The target is a YdhG-like domain-containing protein from Saccharospirillum salsuginis, or possibly one domain of it: MGQLALDWYRQAYACGGDITEVMHDGQPTLCVEGAAFVYVDVFSAHANLGFFQGAELPDPSNLLEGKGRFMRHVKLRVGAEVDEAALRELILAAYDDVKTRLKLDADV

The starting binder is a nanobody, numbered sequentially along its chain rather than by an antibody scheme: QVQLQESGGGLVQAGGSLRLSCAASGSISSTYALTWYRQAPGKQREWVATMKYDGVPVYASSVEGRFTLSRDNAKNTVYLQMNSLKPEDTAVYYCNLYINKKSYWGQGTQVTVSS

Predicted structure:
Amino acid sequence: MGQLALDWYRQAYACGGDITEVMHDGQPTLCVEGAAFVYVDVFSAHANLGFFQGAELPDPSNLLEGKGRFMRHVKLRVGAEVDEAALRELILAAYDDVKTRLKLDADV
Amino acid sequence: QVQLQESGGGLVQAGGSLRLSCAASGSISSTYALTWYRQAPGKQREWVATMKYDGVPVYASSVEGRFTLSRDNAKNTVYLQMNSLKPEDTAVYYCNLYINKKSYWGQGTQVTVSS
């Protein structure tokens, strides 16, 4: 279970050279300039790849779950197939989103 | 406007080594991120490793410690040194270049690892 989550977390980390890693509430979390965009949470039977602004992301393959105002996640299970191309696109979109939000905040 | 050419694939016995190359040509800036993927028959394309545009390599857990990325900026080429090869590394290896929110793909190079 941990290796599946680690590989997706690493792909998110690989999106840009400006990404930093922190521990947030015991969860590995990826940030750009202090703004969190992805976390990983590992359980005994599955892992969640979480998206802090998931509600604002394009999700044409309907990978995102969750009922929060902004937070969404993709549930990962060993042996369960996920559309890996769609998940990679979602991760790239999350990175682009956090970069865009930082630009808008700086301009205000 | 960007073309990628993989090379260096072949047949090798388990425990052996290969070095793959991905040469980029066309309208490319001096900085870019390059990713290796692989696809075995009947499986989805799998992430292998990424050379981030700042020169930091990141590897999938299945290849970490065995595969090494390097880059020659003068040749616009990224290399994937594959050591301690296993039969499960058998796949077509593709390079992918991500520039300005666009992906460019090469044609692929076959790697076959016999037991």
């Amino acid at each position: 279970m941990g290796q599946l989550a680690l590989d997706w977390y690493r792909q998110a980390y690989a999106c840009g050279g400006d990404i930093t890693e922190v521990m947030h509430d015991g969860q590995p979390t990826l940030c750009v300039e202090g703004a969190a965009f992805v976390y990983v949470d590992v359980f005994s039977a599955h892992a969640n790849l979480g998206f802090f602004q998931g509600a604002e992301l394009p999700d044409p393959s309907n990978l995102l779950e969750g009922k929060g105002r902004f937070m969404r996640h993709v549930k990962l299970r060993v042996g369960a197939e996920v559309d890996e191309a769609a998940l990679r696109e979602l991760i790239l979109a999350a990175y682009d989103d956090v970069k865009t939000r930082l630009k808008l905040d700086a301009d205000v | 406007q960007v073309q990628l050419q993989e090379s260096g694939g072949g047949l090798v016995q388990a425990g052996g080594s290969l070095r793959l190359s991905c040469a980029a040509s066309g309208s490319i800036s001096s900085t870019y991120a390059l990713t290796w993927y692989r696809q075995a028959p009947g499986k989805q394309r799998e992430w292998v490793a990424t050379m981030k545009y700042d020169g930091v390599p990141v590897y999938a857990s299945s290849v970490e410690g065995r595969f090494t990325l390097s880059r020659d900026n003068a040749k616009n080429t990224v290399y994937l040194q594959m050591n301690s090869l296993k039969p499960e590394d058998t796949a077509v290896y593709y390079c992918n270049l991500y520039i300005n929110k666009k992906s460019y793909w090469g044609q692929g190079t076959q790697v076959t690892v016999s037991s």

The site spans two helical stretches of the target and their adjoining loops. One runs from Gln3 to Ala14 and leads into Gly16 and Gly17, and the other carries Glu84, Arg88, Leu92 and Asp96. All structures and outcomes here are computed, with binding judged from predicted interfaces rather than measured.

The binder's CDR2 lies along the first stretch, from Arg10 to Gly17. Its framework joins in: Trp47 rests against the target's Arg10 and Gln11, Ser61 hydrogen bonds to Asp7, and Glu64 forms a salt bridge with Arg10. Across the site, the binder's Tyr37 meets Arg88, Gln44 hydrogen bonds to Glu81 and the nearby backbone, and CDR3 reaches Leu92 and Asp96. Each mutant is made from the best design so far and compared with it.

The first mutant has arginine in place of Tyr53, in CDR2, and is predicted to bind far worse. The tyrosine lies against the target's Gly16 and Gly17 and hydrogen bonds to the Gly17 backbone. Glycines leave the main chain exposed, offering a flat ring somewhere to rest. With arginine no reliable pose emerges, suggesting that this design depends on the tyrosine's fit.

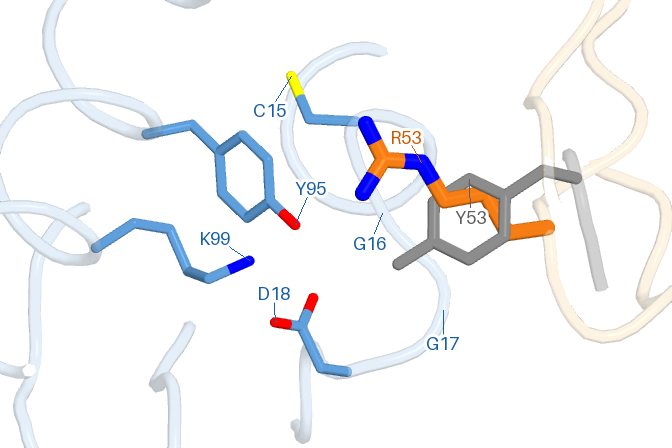
Arginine in place of Tyr53 near the target's Gly16 and Gly17, with the old side chain gray, the new one orange and target residues blue. Here and below, any dashes link polar atoms that lie close in one sampled model; the text follows the consensus of the predictions, so the two can differ.

With glutamine in place of Lys52, also in CDR2, computed binding goes down sharply. The lysine touches the target's Ala14 and hydrogen bonds to the backbone of Tyr13 and Gly16. Exposed carbonyls at the end of a helix generally welcome a positive charge. Glutamine is shorter and neutral, which may be why the complex can no longer be modelled with confidence.

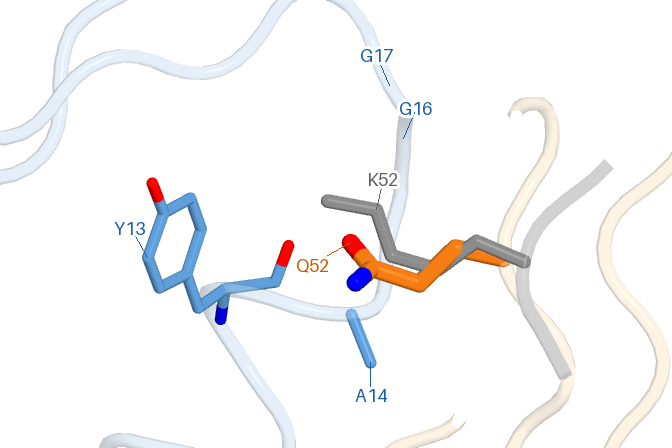
Glutamine in place of Lys52, with the target's Tyr13, Ala14, Gly16 and Gly17.

Methionine in place of Thr50 ranks far lower. This CDR2 threonine sits against the target's Ala14, one small side chain meeting another. The mutant has no dependable pose to inspect, but a long methionine plausibly needs more room than such a close approach allows.

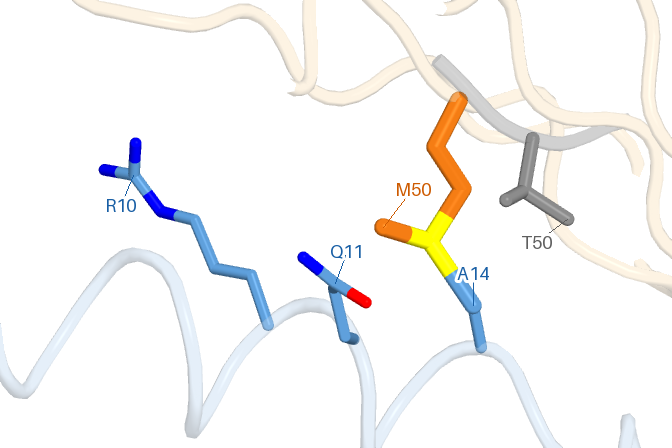
Methionine in place of Thr50, with the target's Arg10, Gln11 and Ala14.

Tryptophan in place of Tyr53 is predicted to be damaging. It keeps an aromatic ring to offer the target's Gly16 and Gly17, but changes the ring's shape and removes the hydroxyl. The binder's placement becomes uncertain, so aromatic character alone does not seem to reproduce the tyrosine's fit.

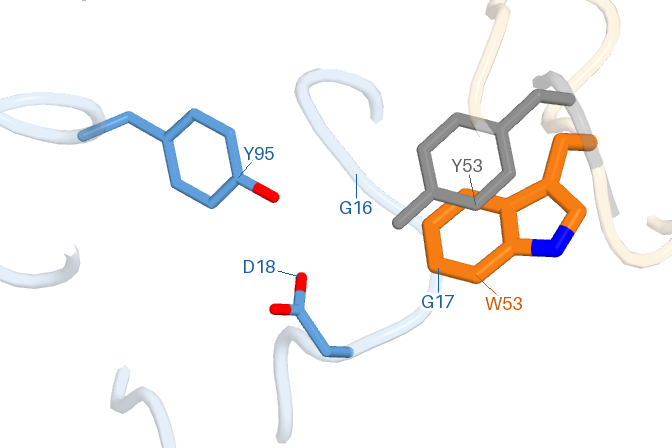
Tryptophan in place of Tyr53, beside the target's Gly16, Gly17 and Asp18.

In CDR3, tryptophan in place of Tyr98 reduces predicted binding. The tyrosine leans on the target's Leu92, and a larger ring could in principle cover more of that leucine. However, the mutant finds no convincing pose. The broad, rigid indole may be awkward on a helix face where Leu92 has charged neighbors.

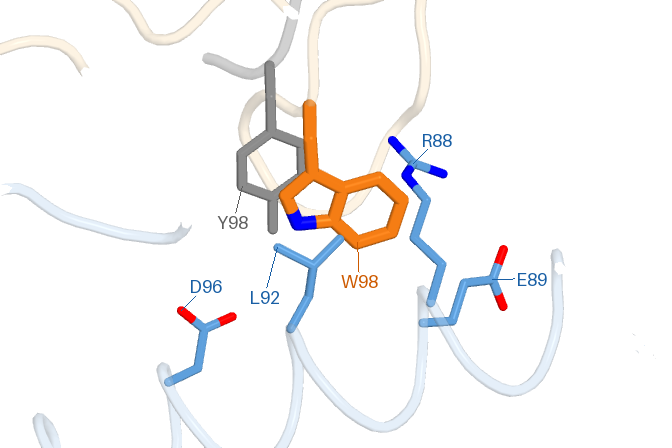
Tryptophan in place of Tyr98, with the target's Arg88, Glu89, Leu92 and Asp96.

The mutant with isoleucine in place of Lys52 is predicted to bind much worse. Isoleucine could supply hydrocarbon for the target's Ala14, but its side chain cannot hydrogen bond to the backbone of Tyr13 or Gly16. No trustworthy pose results, consistent with a need for lysine's charged tip.

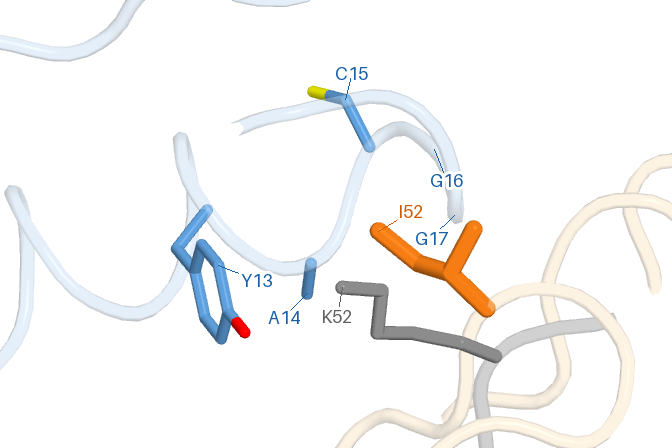
Isoleucine in place of Lys52, laid onto the earlier design's pose near the target's Tyr13, Ala14 and Gly16.

Computed binding falls steeply with aspartate in place of Thr50, and the pose is left unresolved. Aspartate is close to threonine in size, so bulk cannot be the whole story here. A carboxylate against the methyl group of the target's Ala14 would probably give up water without finding a partner. The position seems to need a residue that is both small and uncharged.

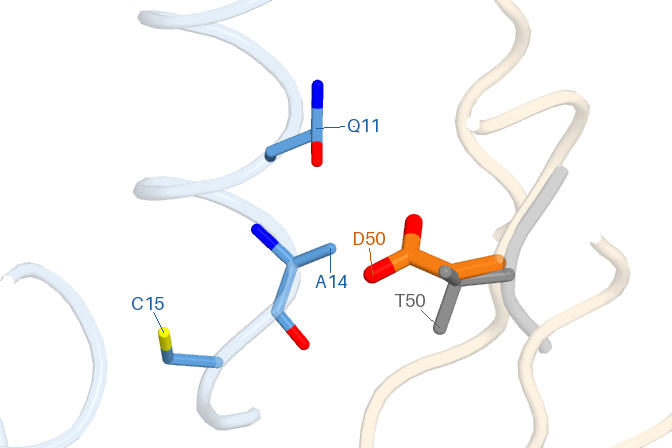
Aspartate in place of Thr50, laid onto the earlier design's pose by the target's Gln11, Ala14 and Cys15.

Arginine in place of Tyr98 is predicted to be advantageous, and this mutant becomes the best design so far. Like tyrosine, arginine rests on the target's Leu92, and it adds a salt bridge to Asp96, one helical turn along. Its hydrocarbon stem and positive tip appear to suit a greasy residue next to an acidic one.

CDR2 adjusts as well. The binder's Lys52 loses its backbone hydrogen bonds, though it now hydrogen bonds to another part of the target's Tyr13. The binder's Asp54 slips away from Gly17, and Tyr53 stays against the glycines without its hydrogen bond. Arg98 is carried forward.

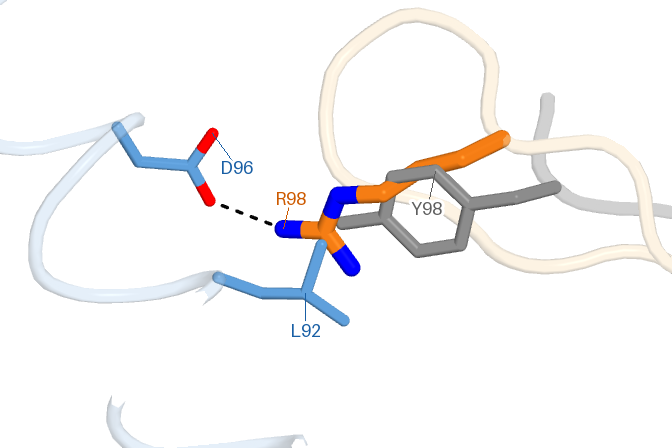
Arginine in place of Tyr98, with the target's Leu92 and Asp96.

Serine in place of Tyr32, in CDR1, leaves predicted binding essentially unchanged. Neither residue makes a lasting contact with the target, so the ring appears dispensable. The edit offers no gain and is not kept.

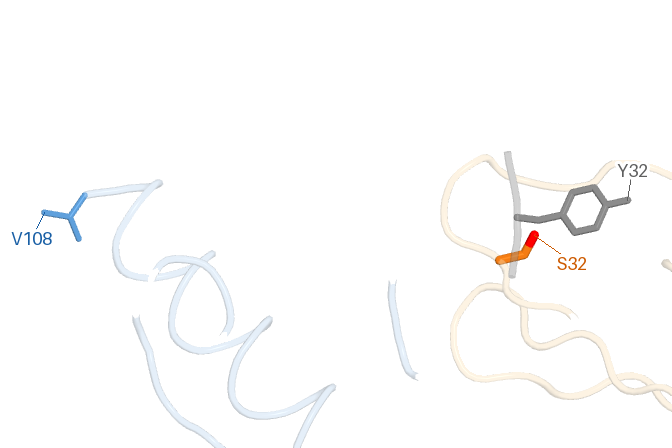
Serine in place of Tyr32, with the target's Val108.

With isoleucine in place of Arg98, the design ranks far lower. Isoleucine is a natural partner for the target's Leu92, but it is short, branched and unable to pair with Asp96. The lack of a credible pose suggests that a hydrophobic side chain alone cannot do the arginine's job.

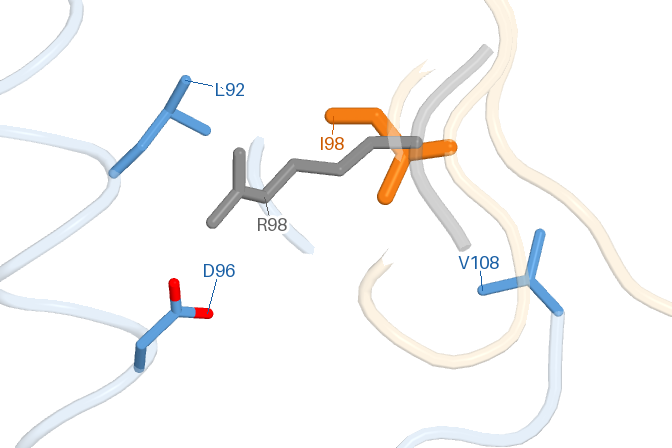
Isoleucine in place of Arg98, laid onto the earlier design's pose near the target's Leu92, Asp96 and Val108.

Leucine in place of Val58 is predicted to be severely damaging. This CDR2 valine nestles against the target's Arg10, Tyr13 and Ala14, on one face of the helix. Leucine adds just one carbon and moves the branch outward, yet the pose becomes unreliable. The likely lesson is that shape matters here even when the chemistry is conserved.

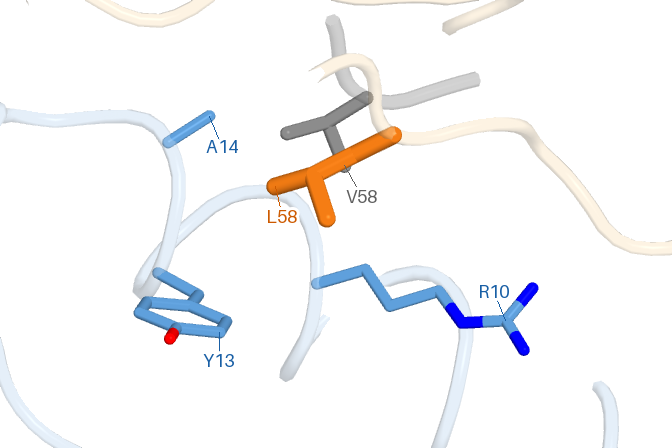
Leucine in place of Val58, with the target's Arg10, Tyr13 and Ala14.

Predicted binding is greatly reduced by tyrosine in place of Asp54, in CDR2. The aspartate only grazes the target's Gly17, and the tyrosine makes no stable contact at all. Meanwhile the binder's Lys52 loses both its hydrogen bond and its packing with the target's Tyr13. The harm may therefore be indirect, with Asp54 normally helping to hold the loop and its lysine in position.

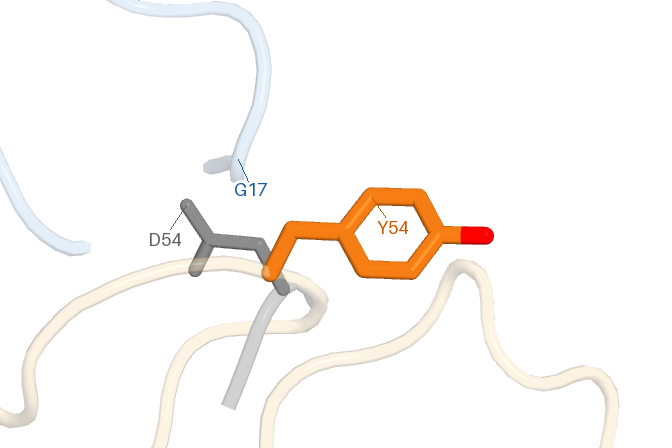
Tyrosine in place of Asp54, near the target's Gly17.

Serine in place of Thr31 is predicted to be tolerated, ranking about level with the best design so far. This CDR1 position has no consistent contact with the target before or after it loses its methyl group. The threonine stays.

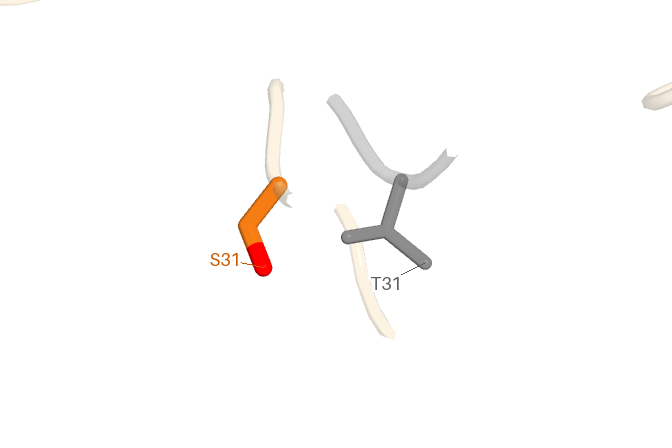
Serine in place of Thr31, with the old binder laid onto the new pose and no target residue close enough to draw.

Asparagine in place of Lys52 sends computed binding a long way down. In the best design so far, the lysine hydrogen bonds to the target's Tyr13 and lies against both Tyr13 and Ala14. Asparagine, like glutamine and isoleucine, yields no settled pose. All three lack lysine's reach and charge, so either or both may be required.

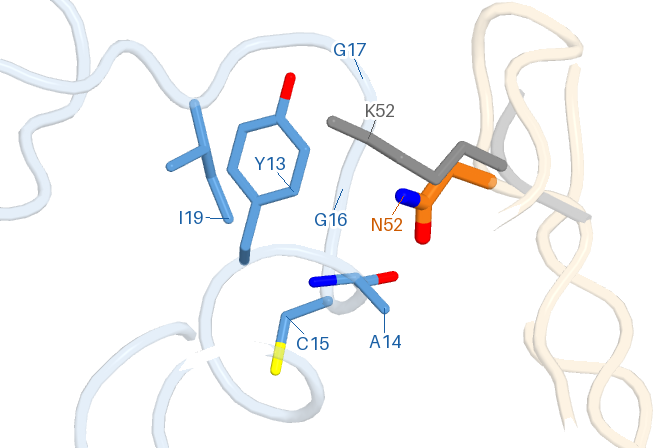
Asparagine in place of Lys52, laid onto the earlier design's pose near the target's Tyr13, Ala14 and Gly16.

The mutant carrying glutamate in place of Arg98 is predicted to bind far worse. The edit removes the salt bridge partner of the target's Asp96 and brings a like charge near it, while offering less hydrocarbon to Leu92. Repulsion is a reasonable inference, although the modelled complex is too uncertain to show it.

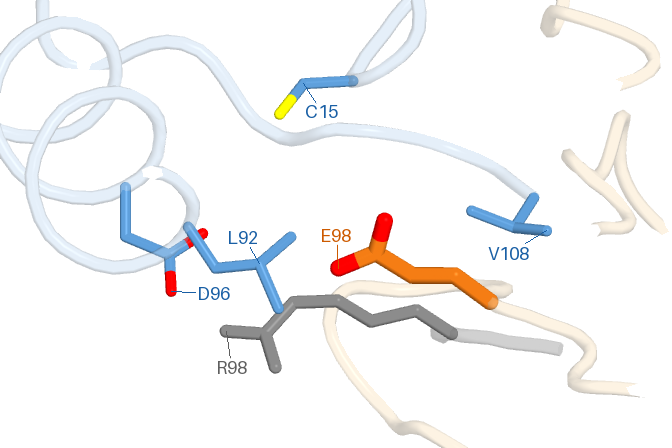
Glutamate in place of Arg98, laid onto the earlier design's pose with the target's Leu92 and Asp96.

Asparagine in place of Tyr32 ranks lower. Neither side chain engages the target steadily, and serine is tolerated at the same position, so loss of the ring is an unlikely cause. The contacts do not explain this result.

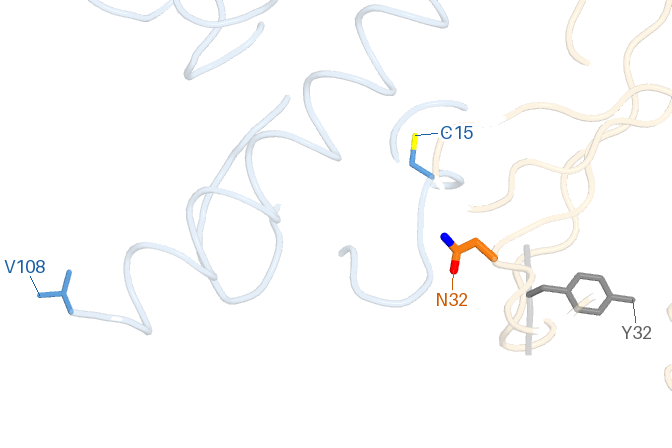
Asparagine in place of Tyr32, with the target's Cys15 and Val108.

Glycine in place of Ser29, also in CDR1, lowers computed binding. Again, neither the old nor the new residue holds a contact with the target. Glycine could make the loop more flexible, but the contacts themselves offer no reason for the drop.

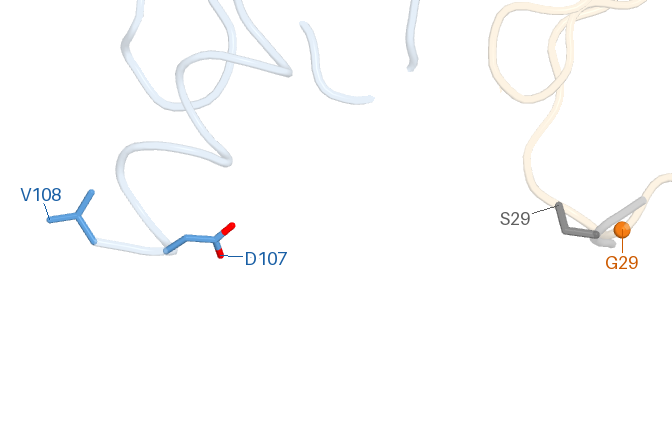
Glycine in place of Ser29, with the target's Asp107 and Val108.

Arginine in place of Thr50 is predicted to be highly damaging. It brings both bulk and charge to the spot where threonine meets the target's Ala14, and the binder cannot be placed with confidence. Together with methionine and aspartate, it supports the idea of a tight space suited to a small, neutral residue.

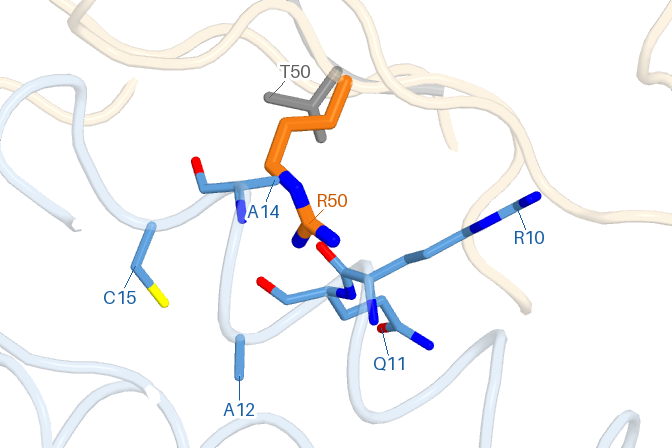
Arginine in place of Thr50, laid onto the earlier design's pose by the target's Arg10, Gln11 and Ala14.

Arginine in place of Tyr53, now made alongside Arg98, improves predicted binding and is kept. The tyrosine's contact with the target's Gly16 and Gly17 gives way to arginine packing against Asp107, near the end of the target chain. The opposite charges may help, though no salt bridge is seen. The binder's Lys52 also regains its hydrogen bond to the Gly16 backbone.

This same edit ranks far lower in the starting design, which differs only at position 98. One possible reason is that Tyr53 has already lost its hydrogen bond to the target's Gly17 once Arg98 is present, making it less costly to replace. An edit's value can depend on the rest of the binder.

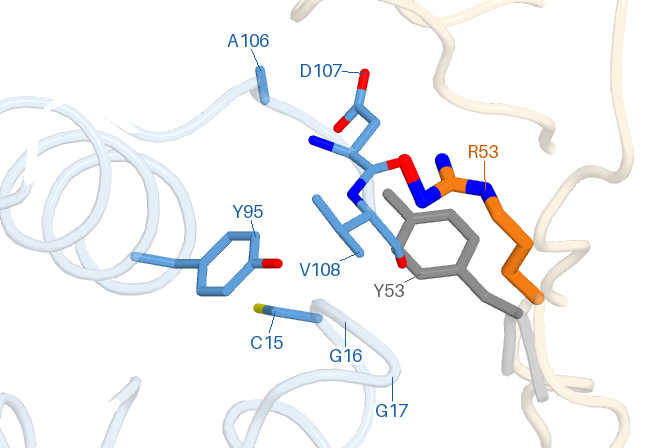
Arginine in place of Tyr53, with the target's Gly16, Gly17, Asp107 and Val108.

The best design overall carries Arg53 and Arg98: QVQLQESGGGLVQAGGSLRLSCAASGSISSTYALTWYRQAPGKQREWVATMKRDGVPVYASSVEGRFTLSRDNAKNTVYLQMNSLKPEDTAVYYCNLRINKKSYWGQGTQVTVSS

It ranks far higher than the starting nanobody, and its predicted interface is moderately confident. In this model Arg98 still rests on the target's Leu92, but the salt bridge to Asp96 is no longer seen, so that pairing should not be regarded as fixed.

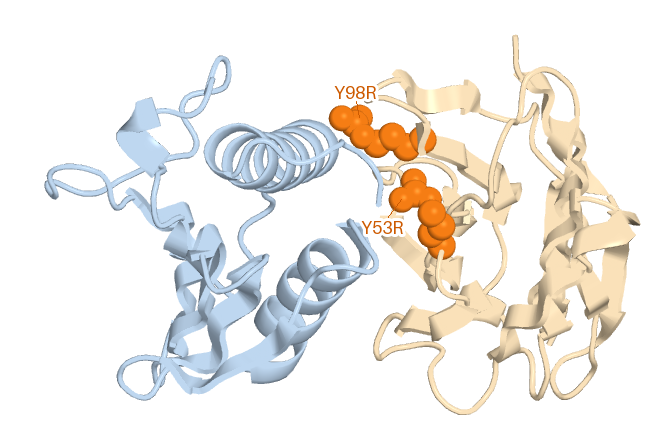
The whole final complex, with the target pale blue, the binder pale orange and the side chains that differ from the start as orange spheres.

What the predictions favor against this target is a close CDR2 fit on the helix from Arg10 to Ala14 and the loop beyond it. That means a small, neutral threonine at binder position 50, a compact valine at 58, and a long, positive lysine at 52 to reach the backbone of the target's Tyr13 and Gly16. They also favor arginine at binder position 98, over the target's Leu92 and near Asp96, and arginine at 53 toward Asp107, the latter only with Arg98 in place.

The binder's Tyr37, Gln44, Trp47, Tyr59, Ser61, Glu64 and Lys101 also carry the modelled interface, supplying aromatic packing, hydrogen bonds and an acidic partner for the target's Arg10, though no edit tests them. The predictions argue against bulk or charge at binder position 50, shorter neutral residues at 52, leucine at 58, tyrosine at 54, tryptophan at 53 or 98, and isoleucine or an acid at 98. The CDR1 edits bring no predicted gain, and some carry a cost even without a steady contact with the target.